# Tuning a minibinder against L-rhamnose mutarotase

Target, a Bacteroidota L-rhamnose mutarotase: MNYRAFRMKLKPGCIVEYKKRHDAIWAELENQFKAQGIYKYVILIDEETHTLFAYQETEPTTAIYPQDMGLMQKWWDYMADLMEVHPNNKPIVVPLKEMYCMKQIF

Starting binder, 80 residues in two helices: SIAELKRLLRGIRARQRAVRRAMRPIYVQIFMLQKNNPKDDKAAQAIIRAYEKQLRPLSRRTEVLDDLEEAVKEALRAAQ

Backbone model:
Amino acid sequence: MNYRAFRMKLKPGCIVEYKKRHDAIWAELENQFKAQGIYKYVILIDEETHTLFAYQETEPTTAIYPQDMGLMQKWWDYMADLMEVHPNNKPIVVPLKEMYCMKQIF
Amino acid sequence: SIAELKRLLRGIRARQRAVRRAMRPIYVQIFMLQKNNPKDDKAAQAIIRAYEKQLRPLSRRTEVLDDLEEAVKEALRAAQ
Repeated sequence: MNYRAFRMKLKPGCIVEYKKRHDAIWAELENQFKAQGIYKYVILIDEETHTLFAYQETEPTTAIYPQDMGLMQKWWDYMADLMEVHPNNKPIVVPLKEMYCMKQIF
Repeated sequence: SIAELKRLLRGIRARQRAVRRAMRPIYVQIFMLQKNNPKDDKAAQAIIRAYEKQLRPLSRRTEVLDDLEEAVKEALRAAQ
């Protein structure tokens, strides 16, 4: 099972708006995630620290997929007012390291 | 038995993987149509809707398999 986890930082006061924009996430962006093989995608917040934790599970494949970087850039531009970002509005992402994974025997 | 439940869970998970692998190329086709055509292109939208119809039974199967997985996991927790 292939997964990745990472954290991002939300600006203070932006929790409700961040959730609102994701509840109305663009269908085209979701379709791109699914075409990339992402079949589970959860974003969680630690409200005390304003830290976002993202977790993705991906179905492995050898196929190469087109990516619409223009669509991704539009999403980054749209969300940039709520979170800590690089100069091009890509969210600052810190990958998380696995420290424990209980083996499912089944 | 616990052994039977474990075998059932492995079968459920194998089927979940198979459904995901069936759905992915359909999502690729939808993505390509959306990327390469304006949103108001009626012919492209009709093709996308046809692909979405193909996804519906696969999505329902995913829901059923997810529910079954959870039920088997609960039964295993109770037996252990």

The site comprised a target helix (E28 to Q36), nearby G37 and Y39, a loop from E59 to D68, and the C-terminal F106. The binder's first helix supplied most contacts: arginines around target E59, then Y27, V28 and F31 around target A35. Both binder helices met target F106. No experiments stand behind these structures or binding outcomes; all are predictions.

Each trial modified the best design so far, called the reference, and substitutions carried forward only when a variant became the new reference.

## The patches around target A35 and E59

Trial 1 applied V28→A and I30→A to the binder and yielded far looser predicted binding. V28 had rested against target A35 and Y65, while I30 only grazed target N31. Alanine may have left too little nonpolar surface, but the variant could not be placed reliably.

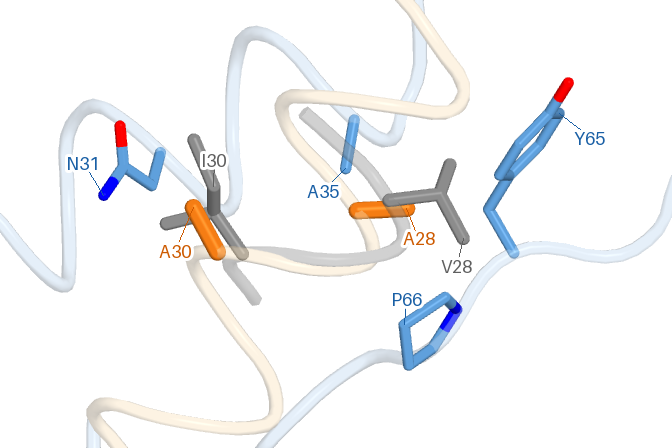
V28→A and I30→A near target N31, A35, Y65 and P66, with old side chains gray, new ones orange and target residues blue. Each close-up shows one of several predicted models, with close polar atoms joined by dashes; the discussion ignores those that don't recur across predictions.

Under Y27→D and K35→R, in trial 2, the predicted interface became much weaker. No trustworthy pose emerged. The tyrosine had covered target K34 and A35, and a short, charged aspartate is plausibly a poor substitute for that ring.

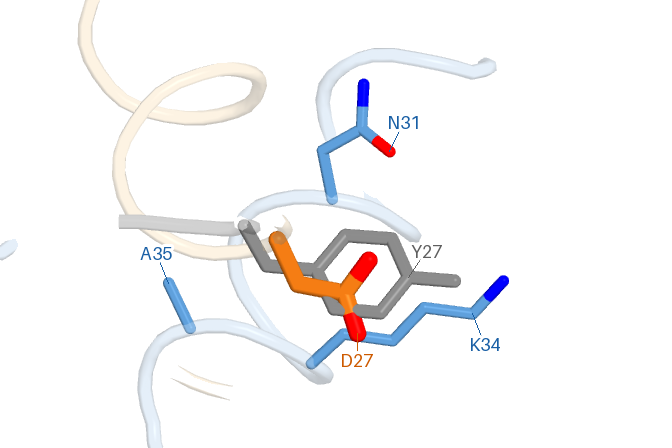
Y27→D, overlaid on the earlier pose, beside target N31, K34 and A35.

Trial 3, V28→T and K35→R versus the reference: predicted weaker. Threonine, shaped like valine but polar, lost target Y65 and barely reached A35, which binder F31 also released. R35 stayed peripheral, as the lysine had been, suggesting that lost nonpolar packing mattered.

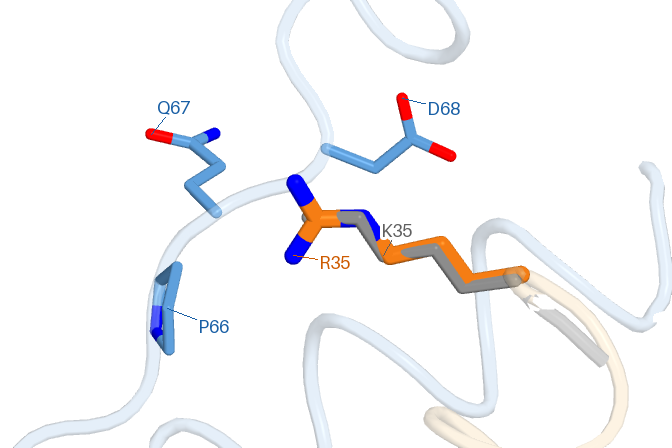
K35→R beside target P66, Q67 and D68.

Trial 4 assessed R20→H with L76→P, and modelled binding was weaker than the reference's. R20 had lain against target Y39 and formed a salt bridge with E59; L76 had touched target F106. Histidine is mostly neutral and proline disrupts helices, so either could be responsible, and no reliable pose settled it.

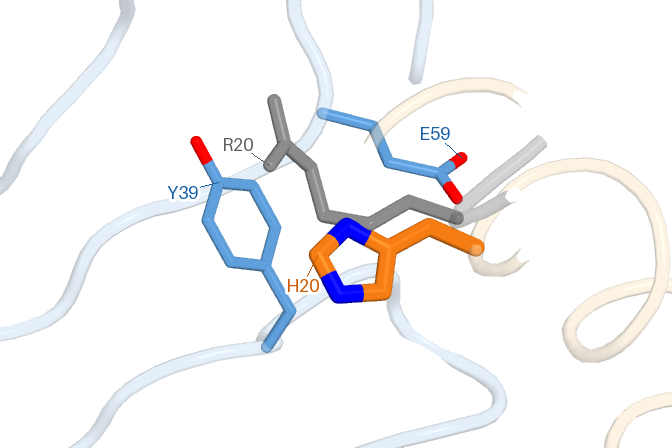
R20→H beside target Y39 and E59.

Trial 5 introduced R13→T and Y27→Q, which the prediction placed far below the reference. The substitutions removed an arginine that hydrogen-bonded to the target's F106 backbone and the ring over target K34 and A35. Where the replacements sat remained uncertain.

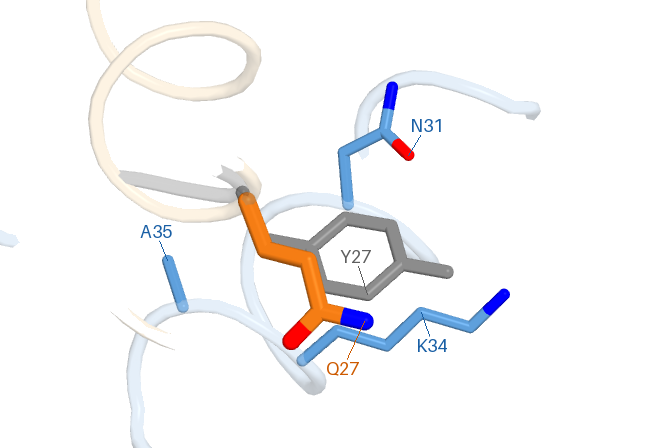
Y27→Q, overlaid on the earlier pose, near target N31, K34 and A35.

In trial 6, L9→I, R20→I, R24→K and L76→F yielded a binder predicted to be looser. I9 and F76 still met target F106. I20 touched target Y39 and E59 but could form no salt bridge, and K24 lost the arginine's hydrogen bonds to the target backbone at A35 and E59. Those polar losses were a likely cost.

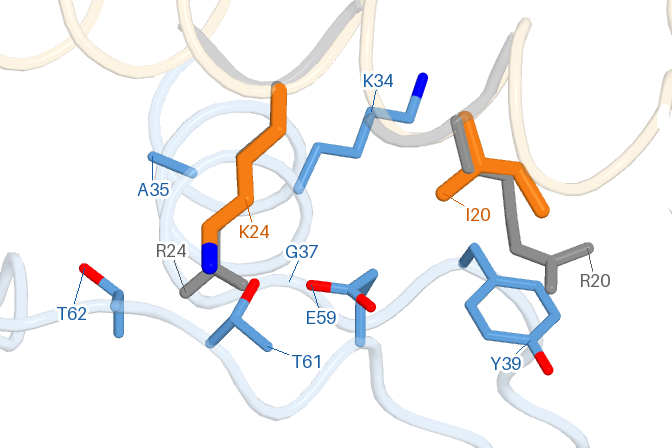
R24→K and R20→I among target A35, G37, Y39, E59 and T61.

## Binder position 31 and the target's C-terminus

Under trial 7's F31→E and K39→L, the modelled interface became much weaker. F31 had spanned target Q32, A35 and P66 through D68, while K39 had paired with target E28. Adding an acid near target D68 and removing a positive charge may both suit this acidic surface badly, though the pose was unresolved.

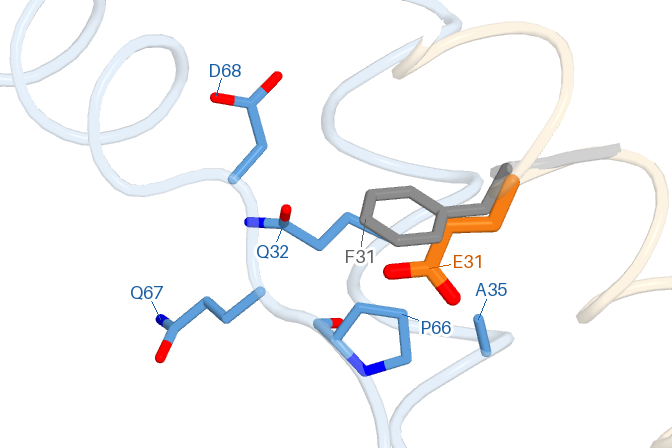
F31→E, overlaid on the earlier pose, near target Q32, A35 and D68.

Trial 8, F31→H and K73→I versus the reference: computed to be weaker. H31 kept target Q32 and A35 and hydrogen-bonded to the P66 backbone, but lost Q67 and D68. Binder position 73 made no lasting contact either way. The new bond apparently did not repay the lost packing.

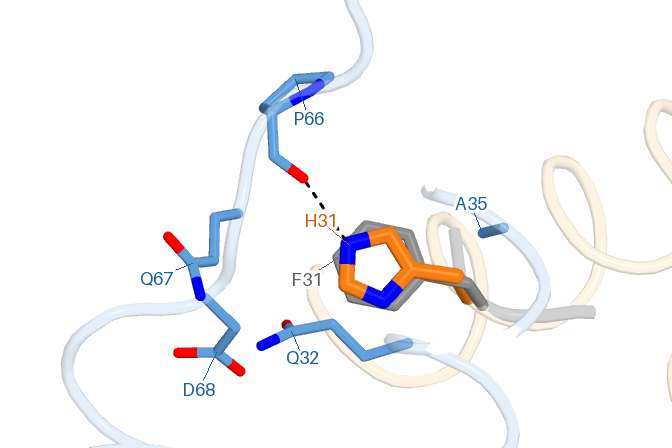
F31→H among target Q32, A35, P66, Q67 and D68.

The trial 9 variant carried V28→I and F31→A, and its predicted binding was on par with the reference, which stayed. I28 preserved contact with target A35 and Y65, while A31 only brushed target N31 and A35. Either the ring was dispensable or isoleucine compensated for its loss.

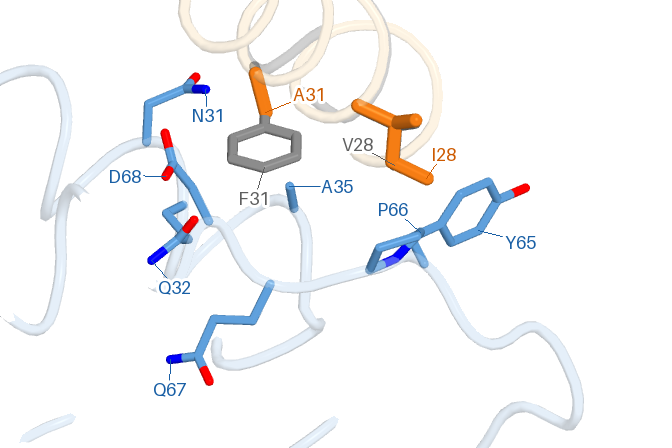
F31→A and V28→I near target N31, Q32, A35, Y65 and P66.

Trial 10 combined S1→G, L9→A, K73→I and L76→V; the prediction placed it above the reference, which it replaced. I73 now reached target F106, A9 kept that contact and V76 barely did, while G1 had no steady partner. Since I73 had not engaged in trial 8, smaller neighbours may have made room for it.

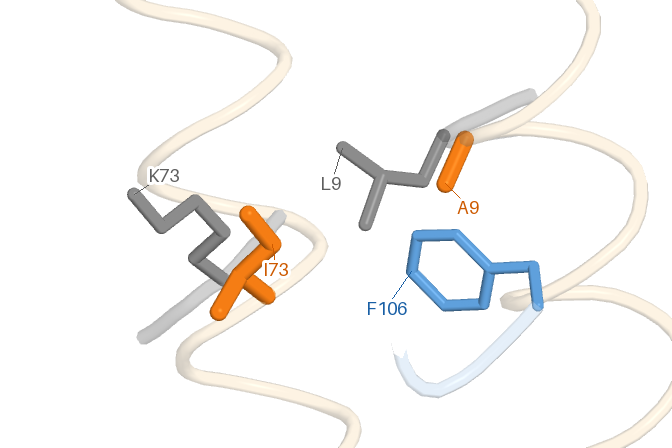
L9→A and K73→I around target F106.

Trial 11 applied F31→T and D67→R, yielding tighter predicted binding and a new reference. T31 left the target loop and sat against target N31 and Q32, a polar pair that may suit threonine. Binder R24 gained packing against target A35 and Q36, and R21 against target E59. R67 had no stable contact, although its charge could have contributed.

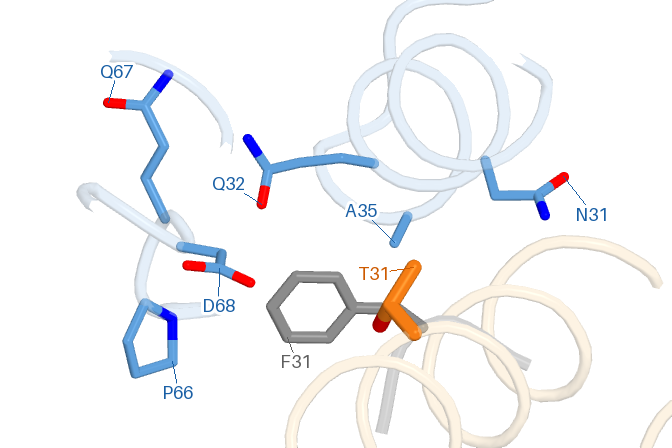
F31→T near target N31, Q32, A35 and P66.

## Along the binder's first helix

Under K6→R, R10→I, R21→H and I30→Y, in trial 12, the computed interface became far weaker. K6 and R10 had flanked target F106, R21 had formed a salt bridge with target E59, and I30 was marginal. Losing that bridge was one possible cause, but no dependable complex was available to inspect.

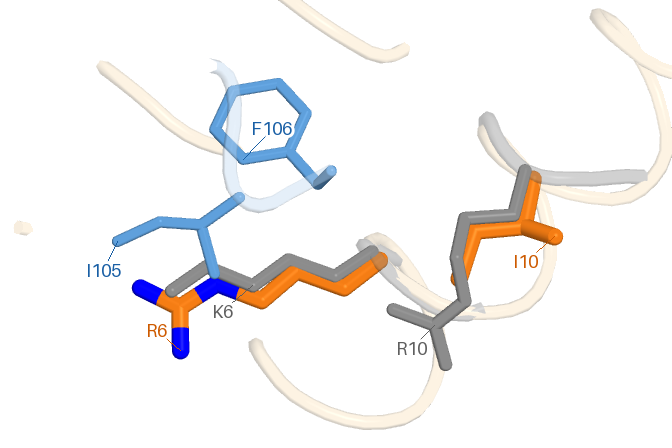
K6→R and R10→I, overlaid on the earlier pose, beside target I105 and F106.

Trial 13, Y27→F and V76→I versus the reference: weaker in the model. F27 retained packing against target N31, K34 and A35, and I76 still met target F106. However, the tyrosine's hydrogen bond to target K34 disappeared, as did binder Q34's to target N31, which may explain the decline.

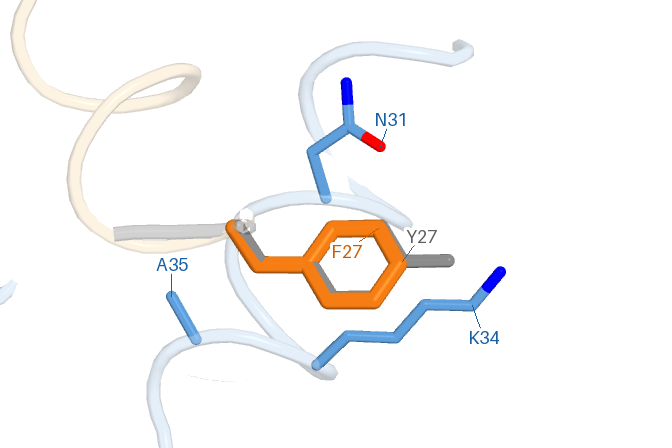
Y27→F against target N31, K34 and A35.

Trial 14 assessed R13→Y, R17→H, V28→M and Q34→F, and expected binding was much weaker than the reference's. H17 gained a hydrogen bond to target E59, and M28 reached target P66. But Y13 lost the bond to the target's F106 backbone, and binder positions 27, 31 and 34 all lost target N31. The added contacts seemingly could not offset those losses.

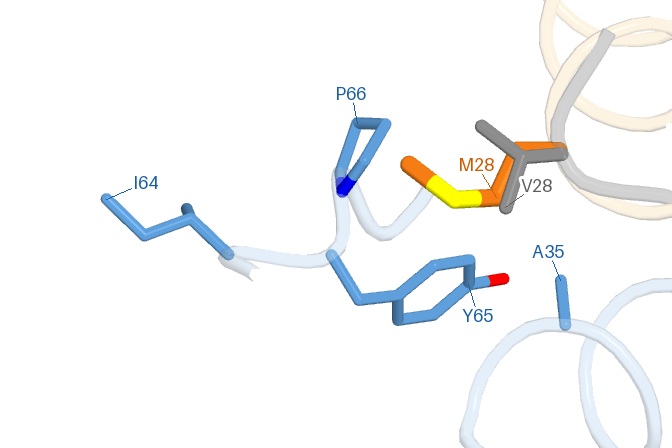
V28→M among target A35, I64, Y65 and P66.

For trial 15, modelling placed R13→Q, R17→E, R20→K and R24→Y far below the reference. The variant had no convincing pose. It gave up arginines that bonded to the target backbone and put a glutamate near target E59, where repulsion would be expected.

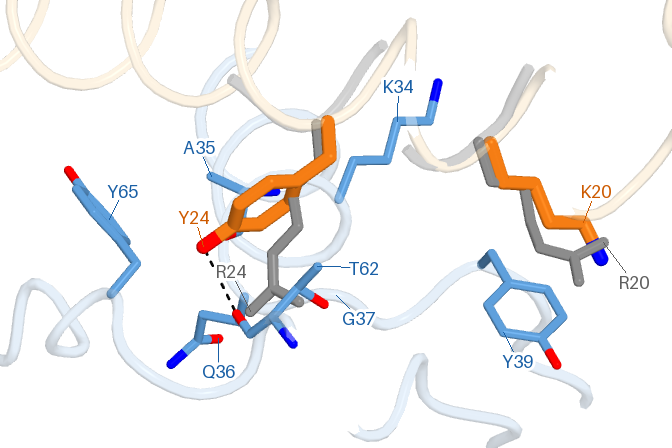
R24→Y and R20→K near target A35, Q36, G37 and Y39.

In trial 16, T31→F and N37→Y yielded far looser predicted binding. T31 had contacted target N31 and Q32, while N37, in the binder's loop, had no steady partner. Earlier references tolerated F31, which casts some suspicion on Y37, but the pose was uncertain and the contacts did not explain the drop.

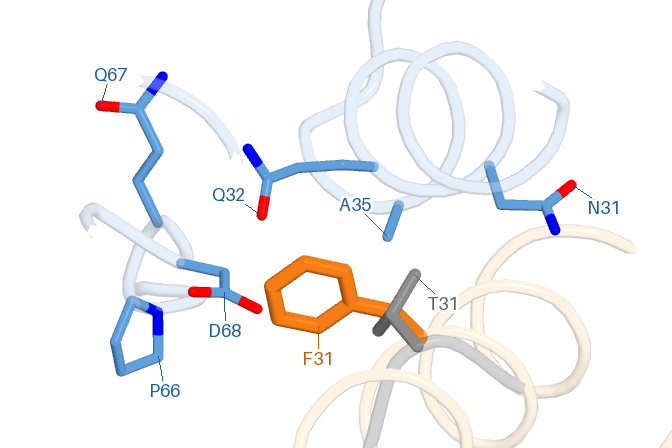
T31→F, overlaid on the earlier pose, near target N31, Q32, A35 and P66.

## The target loop from E59 to D68

Under trial 17's R24→M and V28→Y, the predicted interface became stronger, and this variant became the reference. M24 traded hydrogen bonds to the target's A35 and Q36 backbone for packing across G37, E59, T61 and Y65. Y28 lay against target Y65 and P66, rings that generally suit aromatic partners. Binder R17 and R20 gained packing against target E59, and R21 bonded to the target's P60 backbone, though binder R10 left F106. Together, the pair appeared to seat the helix better along the loop.

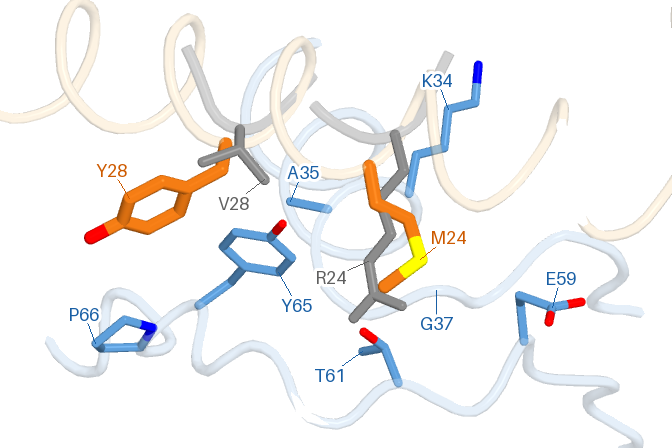
R24→M and V28→Y among target G37, E59, T61, Y65 and P66.

Trial 18, A9→E, R21→V, K35→H and I73→L versus the reference: predicted much weaker. V21 lost the salt bridge to target E59 and the bond to P60, while binder positions 9, 13 and 73 all lost their packing against target F106. A new hydrogen bond from H35 to target D68 was apparently insufficient compensation.

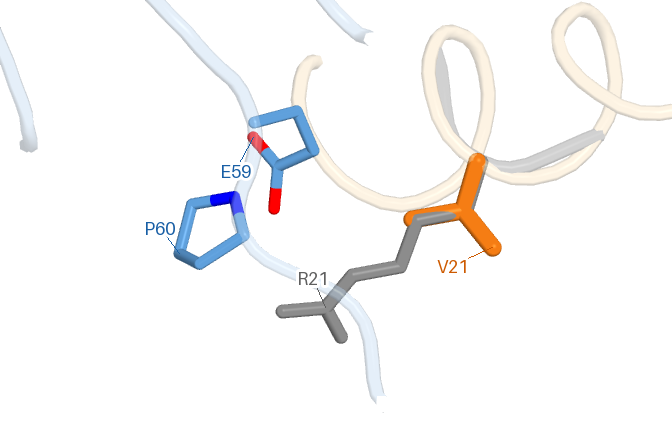
R21→V beside target E59 and P60.

Trial 19 assessed K6→E with M24→Y, and computed binding was far weaker than the reference's. Y24 lost target T61 and Y65, and binder R21 lost its bond to target P60, suggesting that a rigid ring fitted less well than flexible methionine. E6 touched target I105 and F106, but its negative charge near the target's C-terminus may also have hurt.

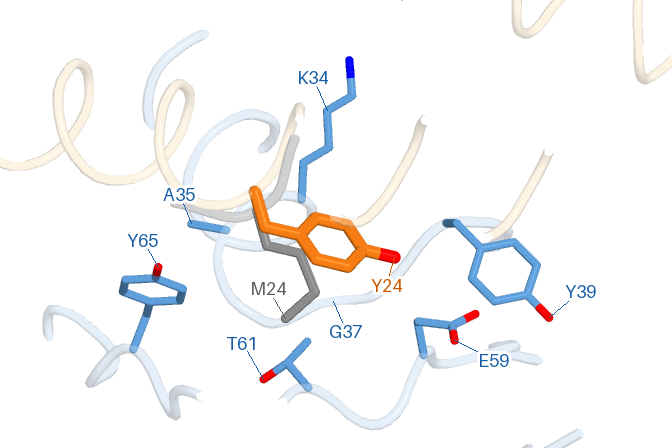
M24→Y among target G37, E59, T61 and Y65.

## What this target wants from a binder

The best design came from trial 17 and was predicted to bind far better than the start, with a confidently modelled interface. It carried S1→G, L9→A, R24→M, V28→Y, F31→T, D67→R, K73→I and L76→V.

Its sequence: GIAELKRLARGIRARQRAVRRAMMPIYYQITMLQKNNPKDDKAAQAIIRAYEKQLRPLSRRTEVLDRLEEAVIEAVRAAQ

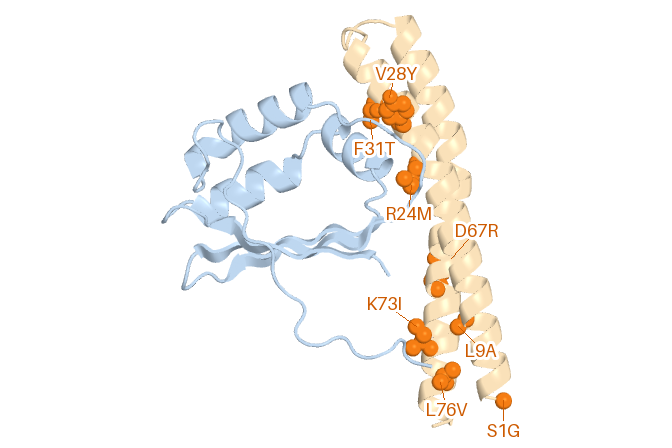
The final complex, with the target pale blue, the binder pale orange and side chains that differ from the start as orange spheres.

Because substitutions always came in groups, preferences at single positions are inferences. The predictions favored arginines at binder positions 17, 20 and 21 around target E59, with flexible, nonpolar M24 and aromatic Y28 along the adjoining loop. Against the target helix, they favored binder Y27, a small polar T31, Q34 as a hydrogen-bond partner for target N31, and K39 opposite target E28. Around target F106, they favored compact nonpolar binder residues (A9, V72, I73 and V76), flanked by K6 and R13.

The predictions disfavored variants that put acids on the binding face, removed either salt bridge to target E59, replaced binder Y27, or placed tyrosine at binder position 24. New contacts were a poor guide when established ones disappeared in the same variant.